The starting design is an antibody Fv directed at small, acid-soluble spore protein H from Bacillales. It sits across several loops and strands of the target, with the three VH CDR loops making most of the contacts and VL adding to them through CDR-L1 and CDR-L3. All structures and outcomes here are computed rather than measured, so real binding may differ.

Target sequence: MNTQRAKEIAESPRMIHVTYNGMPIFIQHVDEEQDMARIYPLDNPEHEQEVPVRQLKEENKEHF

Starting design: VH: QVQLVQSGAEVKKPGASVKVSCKASGYTFTDFVMHWVRQAPGQGLEWMGYIIPLYDFIKYNEKFKGKATMTSDTSASTAYMELSSLRSDDTAVYYCARSLNPETGLDYWGQGTTVTVSS VL: DIVMTQSPSTLSASVGDRVTITCKASQSVSNYLAWYQQKPGKAPKLLISDASSLASGVPSRFSGSGSGTEFTLTISSLQPDDFATYFCQQYRELPFTFGQGTKLEIK

Predicted complex (target, then binder):
């Protein structure tokens, strides 16, 4: 996804379905200057990592 | 308006089981995380775990693994928690509570379900 | 498990007082801390999330501050509706844990 969309998702008042390498994640923070996001897995929220925003995929809830 | 309505109070004997329900309304059930929290009489609050209905992801507090079983029914917008092999120290008020994500505050709570275990 | 320790356990105060409740974590929880208000026979109510973010509909006399291991909840001018038990909660690390509570009583 692009960085603008990632920032919109991170600020959403509801859960938006996003994956990183097929894993459902939460976008905790978006660094707009570096095009990086701090994320965590929804089933293991202690394992934060920083990844390129372009590697994040917005998913349709109907396909999950 | 967001509302979480729990099933009624239960009185059980040791060794029995109980299943508490939490029916959600006023929001899309699969957009949020559901937690269970207990409060023993005169005591503080204890986090039991969460379920993410969209993915059927469940995370238990290790203390309650084997005691509690969390499920959800997305077609009924309802979360469930079953407690097995009840003991007197399972006597508590059990709350369901909602959050946006696993690591956020619990913004709406059910009214609580009192479970009393006595011989 | 991260232990959350509140002080004081009980606080007596009068309407109009400024009161402060402290919550200490046994290890850093960053800003992953919430404050709740609970009245007898009622469910807890979220006051503050992420250490300092005021929840919707909560009066501005409530404020939260701190990060890491030390956090405070402040009520700038106590109102009759504020007499309750207050809990902090960390959600940085599993299992999520609550403080033991602070009972705020009318003097």
């Amino acid at each position: 996804m692009n960085t603008q969309r990632a920032k919109e998702i991170a600020e959403s008042p509801r859960m938006i379905h996003v994956t990183y390498n097929g894993m459902p994640i939460f976008i905790q923070h978006v660094d707009e200057e570096q095009d990086m996001a701090r994320i965590y897995p929804l089933d293991n929220p202690e394992h934060e990592q920083e990844v390129p925003v372009r590697q994040l995929k917005e998913e349709n809830k109907e396909h999950f | 308006q967001v509302q979480l309505v729990q099933s009624g109070a239960e009185v059980k004997k040791p060794g029995a089981s109980v299943k508490v329900s939490c029916k959600a309304s006023g929001y899309t059930f699969t957009d949020f995380v559901m937690h269970w929290v207990r409060q023993a009489p005169g005591q503080g609050l204890e986090w039991m775990g969460y379920i993410i209905p969209l993915y059927d992801f469940i995370k238990y507090n290790e203390k309650f693994k084997g005691k509690a079983t969390m499920t959800s029914d997305t077609s009924a917008s309802t979360a469930y928690m079953e407690l097995s092999s009840l003991r007197s120290d399972d006597t508590a008020v059990y709350y369901c509570a909602r959050s946006l994500n696993p690591e956020t505050g619990l913004d709406y709570w059910g009214q609580g379900t009192t479970v009393t275990v006595s011989s | 498990d991260i232990v959350m320790t509140q002080s004081p356990s009980t606080l007596s105060a009068s309407v109009g007082d400024r009161v402060t409740i402290t919550c200490k974590a046994s290890q850093s929880v960053s800003n992953y801390l919430a404050w709740y208000q609970q009245k007898p026979g009622k469910a807890p109510k979220l006051l503050i999330s992420d250490a300092s973010s005021l929840a919707s509909g909560v009066p501005s006399r409530f404020s939260g501050s701190g990060s890491g291991t030390e956090f405070t909840l402040t009520i700038s001018s106590l109102q009759p509706d504020d007499f309750a038990t207050y809990f902090c909660q960390q959600y940085r690390e599993l299992p999520f844990t609550f403080g033991q509570g602070t009972k705020l009583e009318i003097k």

Numbering is sequential along each chain. Binder residues are marked VH or VL, and unmarked residues belong to the target. The starting design is the first running best.

## Trial 1: VH 30 and VL 92

VH T30 grazes the target's K61, and VL R92 forms a salt bridge with E48. Would you expect VH T30N/VL R92Y to loosen this binder's hold?

Prediction: Yes, it loosens greatly. The variant cannot be placed reliably on the target, so its contacts are unknown. Removing a positive charge beside E48 may contribute.

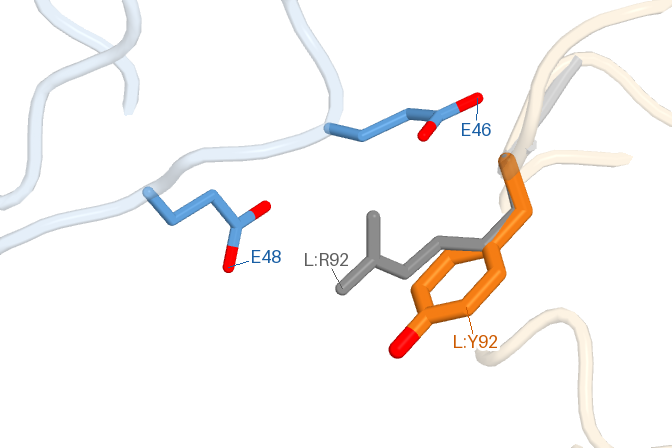
VL R92Y near E46 and E48, with the variant overlaid on the earlier pose, the old side chain gray, the new one orange and target residues blue. Dashes in these pictures mark polar contacts in a single prediction; only those that persist from model to model count as bonds in the text.

## Trial 2: VH 100 and 103

In CDR-H3, VH L100 rests against P13 and R14. VH E103 contacts Y40 and P45, close to the similarly charged E48. Would VH L100R/E103R bind better or worse than the running best?

Prediction: Far better, and it becomes the running best. VH R100 hydrogen-bonds to the backbone of A10 and S12. VH R103 bonds to the P45 backbone and takes over the E48 salt bridge from VL R92. Turning repulsion into attraction probably helps, though neither change is tested alone.

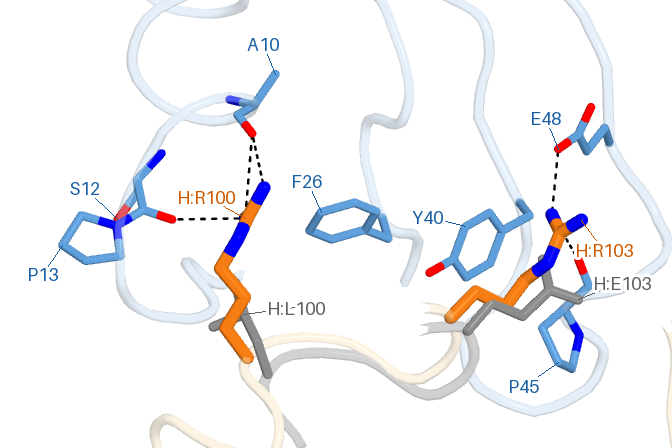
VH L100R/E103R with A10, S12, P13, F26, Y40, P45 and E48.

## Trial 3: VH 50 and 102

VH Y50, in CDR-H2, hydrogen-bonds to the L42 backbone and touches P45. VH P102, in CDR-H3, lies against Y40 and L42. If we make VH Y50N/P102Y, do we lose affinity?

Prediction: Yes, affinity falls sharply. VH N50 makes no lasting contact, VH Y102 meets Y40 and P45, and VH R103 loses its salt bridge. Asparagine may be too short to reach, while the bulky tyrosine may displace its neighbour.

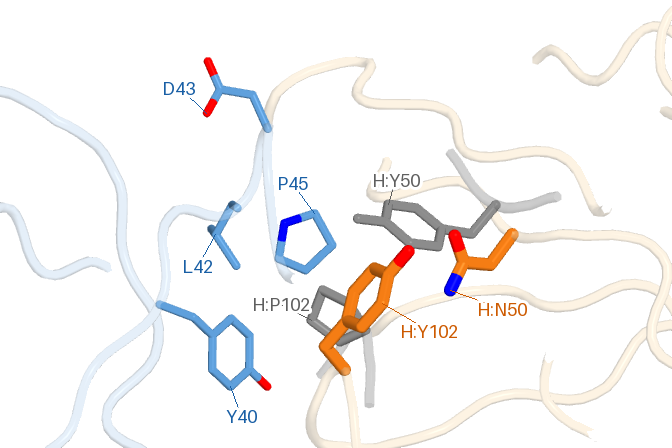
VH Y50N/P102Y with Y40, L42, D43 and P45.

## Trial 4: VH 50 and 55

VH Y55 hydrogen-bonds to H17 and nestles among H17, P24, L42 and F64, while VH Y50 meets L42 and P45. Is VH Y50M/Y55V likely to gain or lose affinity?

Prediction: Likely to lose it. VH M50 only brushes P45, and VH V55 keeps some packing but loses F64. Neither has a hydroxyl, so the missing hydrogen bonds are a plausible cause.

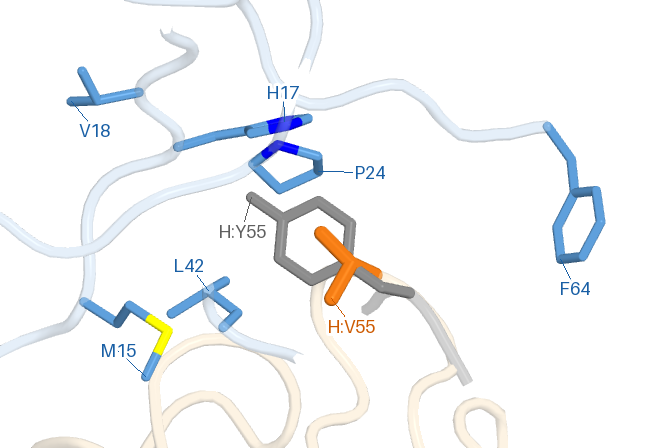
VH Y55V with H17, P24, L42 and F64.

## Trial 5: VH 54 and VL 32

VH L54, in CDR-H2, leans on K61. VL Y32, in CDR-L1, touches Q28 and hydrogen-bonds to E48. Would you expect VH L54A/VL Y32I to loosen the hold?

Prediction: Yes, it loosens. VH A54 merely skims H17 and F64, and VL I32 hardly reaches Q28. Both smaller side chains give up contacts, and either could account for the decline.

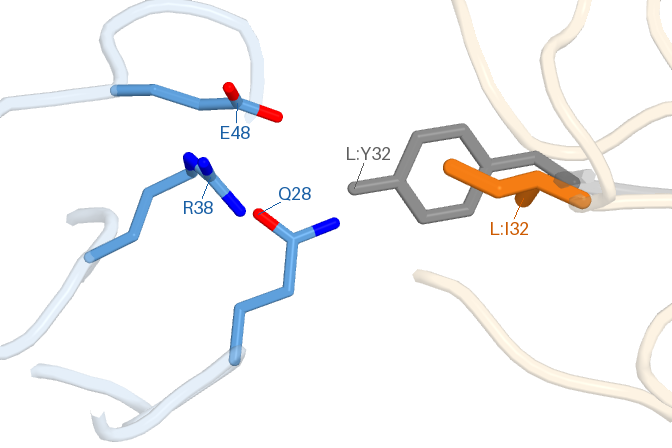
VL Y32I with Q28, R38 and E48.

## Trial 6: VH 31 and VL 94

VH D31, in CDR-H1, forms salt bridges with R14 and K61. VL L94 lies against P45 and E46, its backbone bonded to E46. Would VH D31W/VL L94H bind better or worse than the running best?

Prediction: Far worse. VH W31 keeps a backbone hydrogen bond with M15 but cannot form the salt bridges, and VL H94 loses the bond to E46. The target's basic pair probably favors an acidic partner.

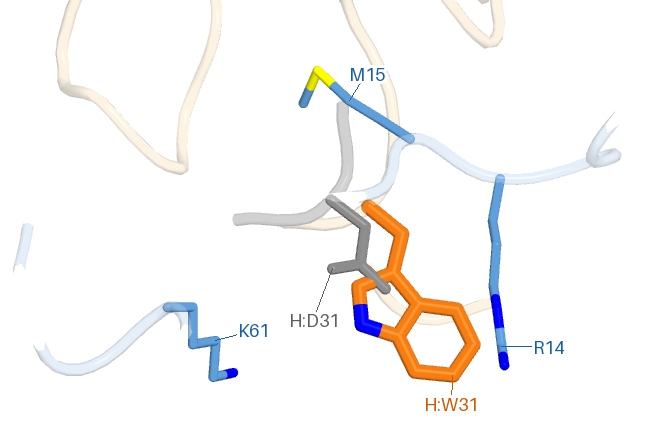
VH D31W with R14, M15 and K61.

## Trial 7: VH 57 and VL 93

VH F57, in CDR-H2, covers P24, L42 and D43. VL E93, in CDR-L3, sits near another acid, E46. If we make VH F57I/VL E93K, do we lose affinity?

Prediction: No, we gain it, and both changes carry forward. VH I57 keeps L42 and D43, and VH V33 now touches M15. VL K93 scarcely contacts E46, so any benefit there probably comes from relieving repulsion.

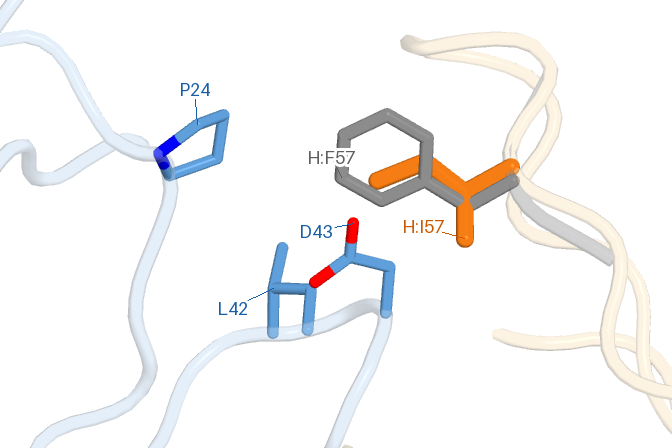
VH F57I with P24, L42 and D43.

## Trial 8: VH 29 and 57

VH F29, in CDR-H1, makes no lasting target contact, while VH I57 rests on L42 and D43. Is VH F29L/I57F likely to gain or lose affinity?

Prediction: Likely to lose a great deal. VH F57 regains P24 and VH L29 stays off the target, but VH T30 loses a hydrogen bond to K61. The contacts do not readily explain so large a drop, though VH F29 may support its loop from within.

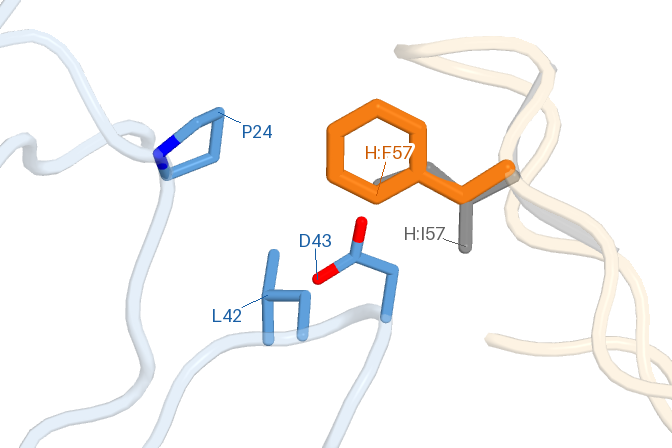
VH I57F with P24, L42 and D43.

## Trial 9: VH 29 and 102

VH P102 fits against Y40, L42 and P45, whereas VH F29 has no regular target partner. Would you expect VH F29L/P102L to loosen the hold?

Prediction: Yes, it loosens. VH L102 keeps those partners and adds a hydrogen bond from its backbone to Y40, while VH F32 leaves R14. Losing proline's rigidity or disturbing CDR-H1 may outweigh the new bond.

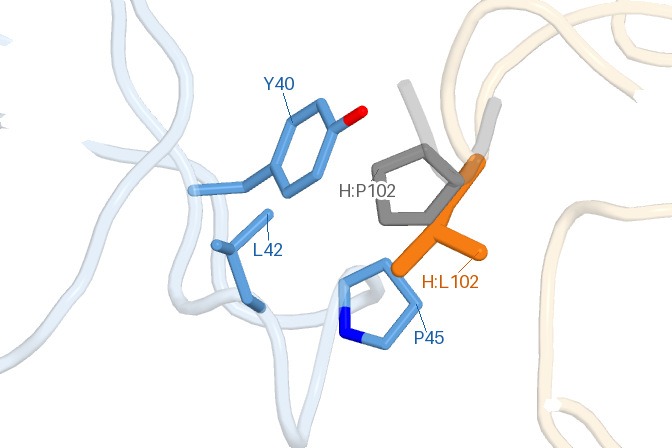
VH P102L with Y40, L42 and P45.

## Trial 10: VH 50 and 100

VH Y50 engages L42 and P45. VH R100 bonds to the A10 and S12 backbone and touches P13, R14 and F26. Would VH Y50P/R100K bind better or worse than the running best?

Prediction: Worse. VH P50 falls out of contact, and VH K100 gives up A10 and F26. Proline cannot match tyrosine's reach and may strain the backbone, though the lysine could also contribute.

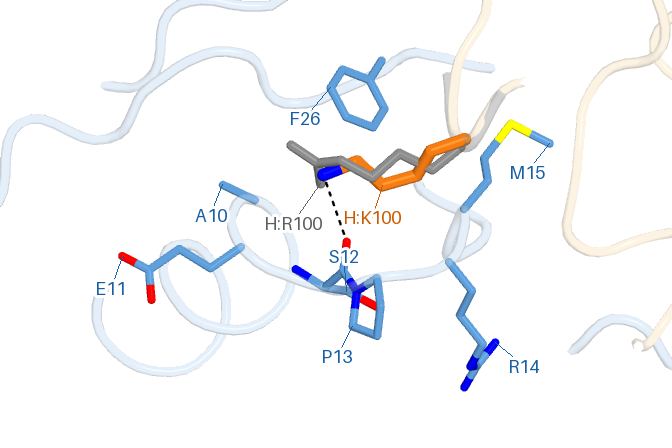
VH R100K with A10, S12, P13, R14 and F26.

## Trial 11: VH 30 and 103

VH T30 hydrogen-bonds to K61. VH R103 bonds to Y40 and P45 and pairs with E48. If we make VH T30S/R103Y, do we lose affinity?

Prediction: Yes, affinity falls steeply. VH S30 preserves its bond, whereas VH Y103 retains only packing against Y40 and P45. That pattern suggests the arginine's charge and hydrogen bonds are the costly loss.

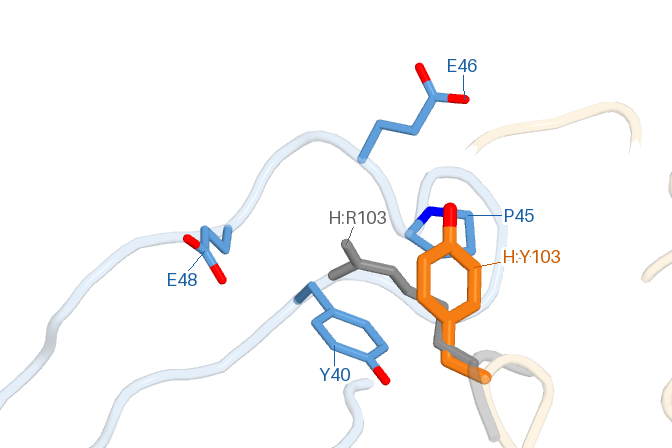
VH R103Y with Y40, P45, E46 and E48.

## Trial 12: VH 103 and VL 94

VH R103 pairs with E48, and VL L94 contacts P45 and E46. Is VH R103E/VL L94P likely to gain or lose affinity?

Prediction: Likely to lose it heavily. VH E103 hydrogen-bonds to Q28 and Y40, but the salt bridge is gone. VL P94, which has no backbone NH to donate, loses E46. Both changes seem poorly matched to this acidic stretch.

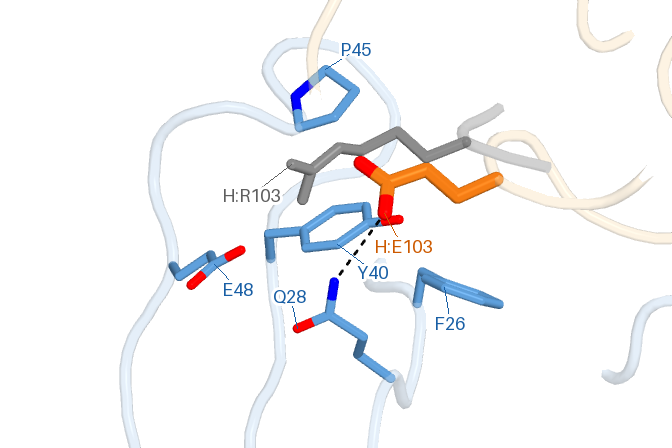
VH R103E with F26, Q28, Y40, P45 and E48.

## Trial 13: VH 100 and VL 32

VH R100 bonds to the A10 and S12 backbone and lies along P13, R14 and F26. VL Y32 engages Q28 and E48. Would you expect VH R100I/VL Y32T to loosen the hold?

Prediction: No, it tightens, giving a new running best. VH I100 touches just P13 and R14, VL T32 makes no lasting contact, and VH I52 replaces VH V33 against M15. These contacts do not explain the gain. Perhaps the lost hydrogen bonds did little to repay the cost of stripping water from polar groups.

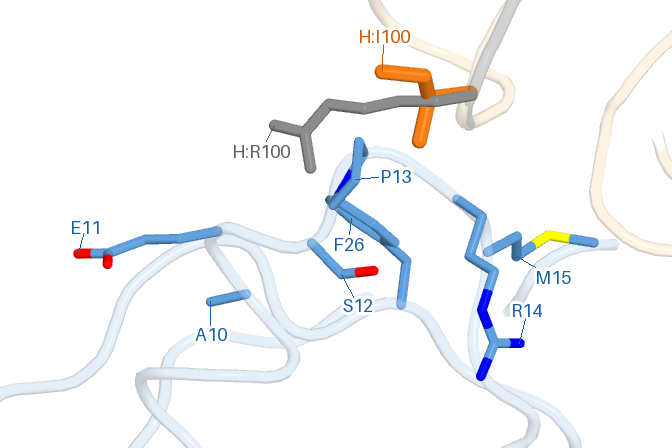
VH R100I with A10, S12, P13, R14 and F26.

## Trial 14: VH 102 and 103

VH P102 sits against Y40, L42 and P45, beside the salt bridge from VH R103 to E48. Would VH P102W/R103H bind better or worse than the running best?

Prediction: Far worse. VH W102 exchanges L42 for F26, and VH H103 moves to Q28, abandoning Y40, P45 and E48. The large ring may shift the loop, and a mostly neutral histidine is an unlikely substitute for arginine.

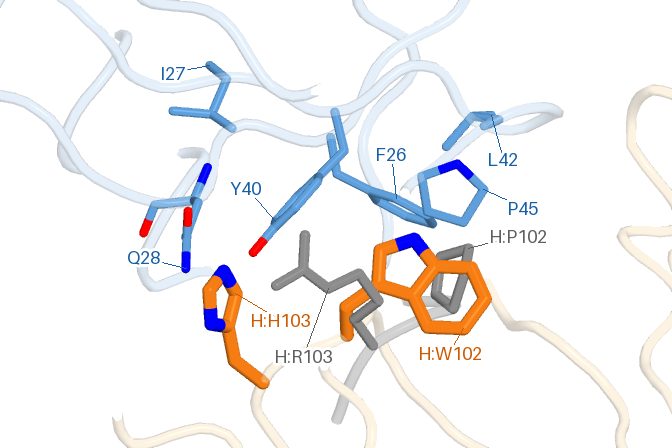
VH P102W/R103H with F26, Q28, Y40, L42 and P45, the old binder overlaid on the new pose.

## Trial 15: VH 102 and VL 92

VH P102 contacts Y40, L42 and P45, while VL R92 now only brushes E46 and E48. If we make VH P102A/VL R92K, do we lose affinity?

Prediction: Yes, by a wide margin. VH A102 reaches only P45, and VL K92 grazes E46. Since lysine preserves the charge, losing the proline ring's packing and stiffness is the likelier cause.

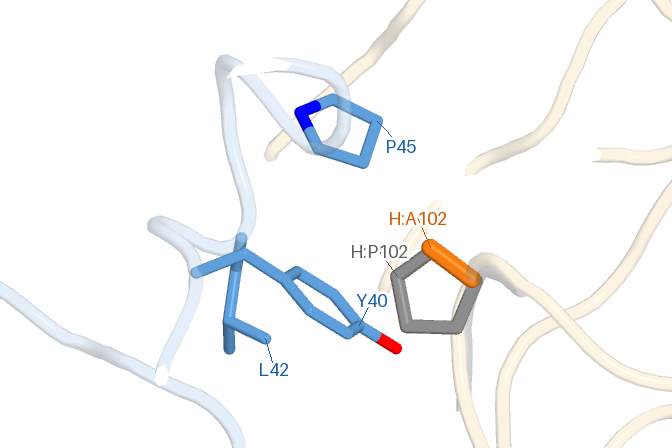
VH P102A with Y40, L42 and P45.

## Trial 16: VH 52 and 102

VH I52, in CDR-H2, touches M15 and L42, and VH P102 meets Y40, L42 and P45. Is VH I52L/P102Y likely to gain or lose affinity?

Prediction: Likely to lose a great deal. Both new side chains contact F26, while VH Y50 loses L42 and P45 and VH N101 loses its bond to Y40. The altered shapes may pry neighbouring residues away from the target.

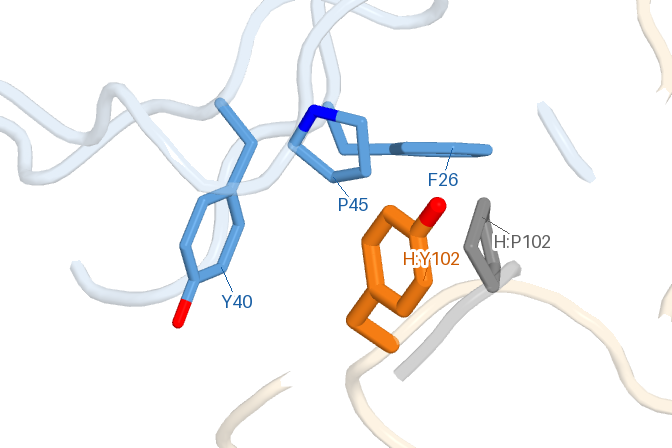
VH P102Y with F26, Y40 and P45, the old binder overlaid on the new pose.

## Trial 17: VH 50 and 54

VH Y50 bonds to the L42 backbone and touches P45, and VH L54 rests on K61. Would you expect VH Y50K/L54W to loosen the hold?

Prediction: Yes, it loosens greatly. VH K50 hardly reaches either partner. VH W54 adds contact with H17, but the hydrogen bonds from VH Y55 to H17 and VH R103 to Y40 disappear. Crowding by tryptophan may compound the loss of the tyrosine.

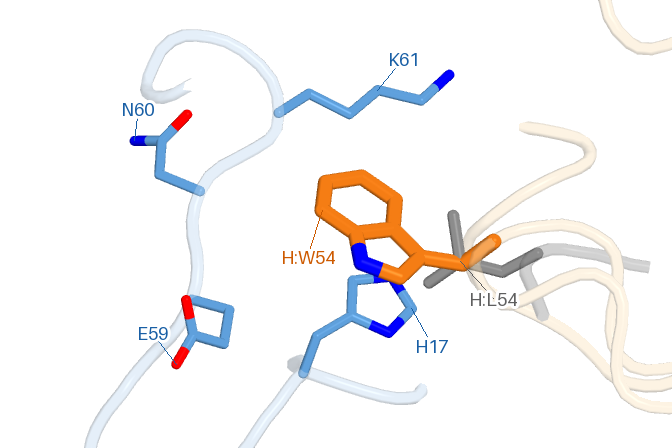
VH L54W with H17, E59, N60 and K61.

## What this target wants

The overall best is the trial 13 design, which is predicted to bind far better than the start. It differs from the start by VH F57I/L100I/E103R and VL Y32T/E93K.

Final design: VH: QVQLVQSGAEVKKPGASVKVSCKASGYTFTDFVMHWVRQAPGQGLEWMGYIIPLYDIIKYNEKFKGKATMTSDTSASTAYMELSSLRSDDTAVYYCARSINPRTGLDYWGQGTTVTVSS VL: DIVMTQSPSTLSASVGDRVTITCKASQSVSNTLAWYQQKPGKAPKLLISDASSLASGVPSRFSGSGSGTEFTLTISSLQPDDFATYFCQQYRKLPFTFGQGTKLEIK

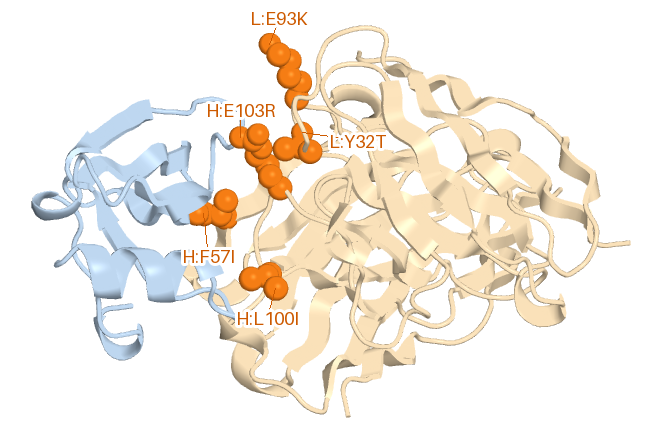
The whole final complex, with the target pale blue, the binder pale orange and side chains that differ from the start as orange spheres.

The predictions favor matching charges on both sides of the site: aspartate at VH 31 for R14 and K61, and arginine at VH 103 for E48. They also lean toward positive residues at VL 92 and 93, near E46, with leucine at VL 94 against P45 and E46.

Around Y40, L42 and P45, they favor a compact proline at VH 102 and tyrosine at VH 50, with another tyrosine at VH 55 bonding to H17. Medium-sized aliphatic side chains complete the modelled fit: isoleucine at VH 52, 57 and 100, and leucine at VH 54.

The predictions argue against acids facing E46 or E48, larger or smaller replacements for VH P102, and removing either of those tyrosines or VH F29. Extra contacts alone do not ensure better predicted binding. Because every trial pairs its changes, each preference for a single position remains an inference.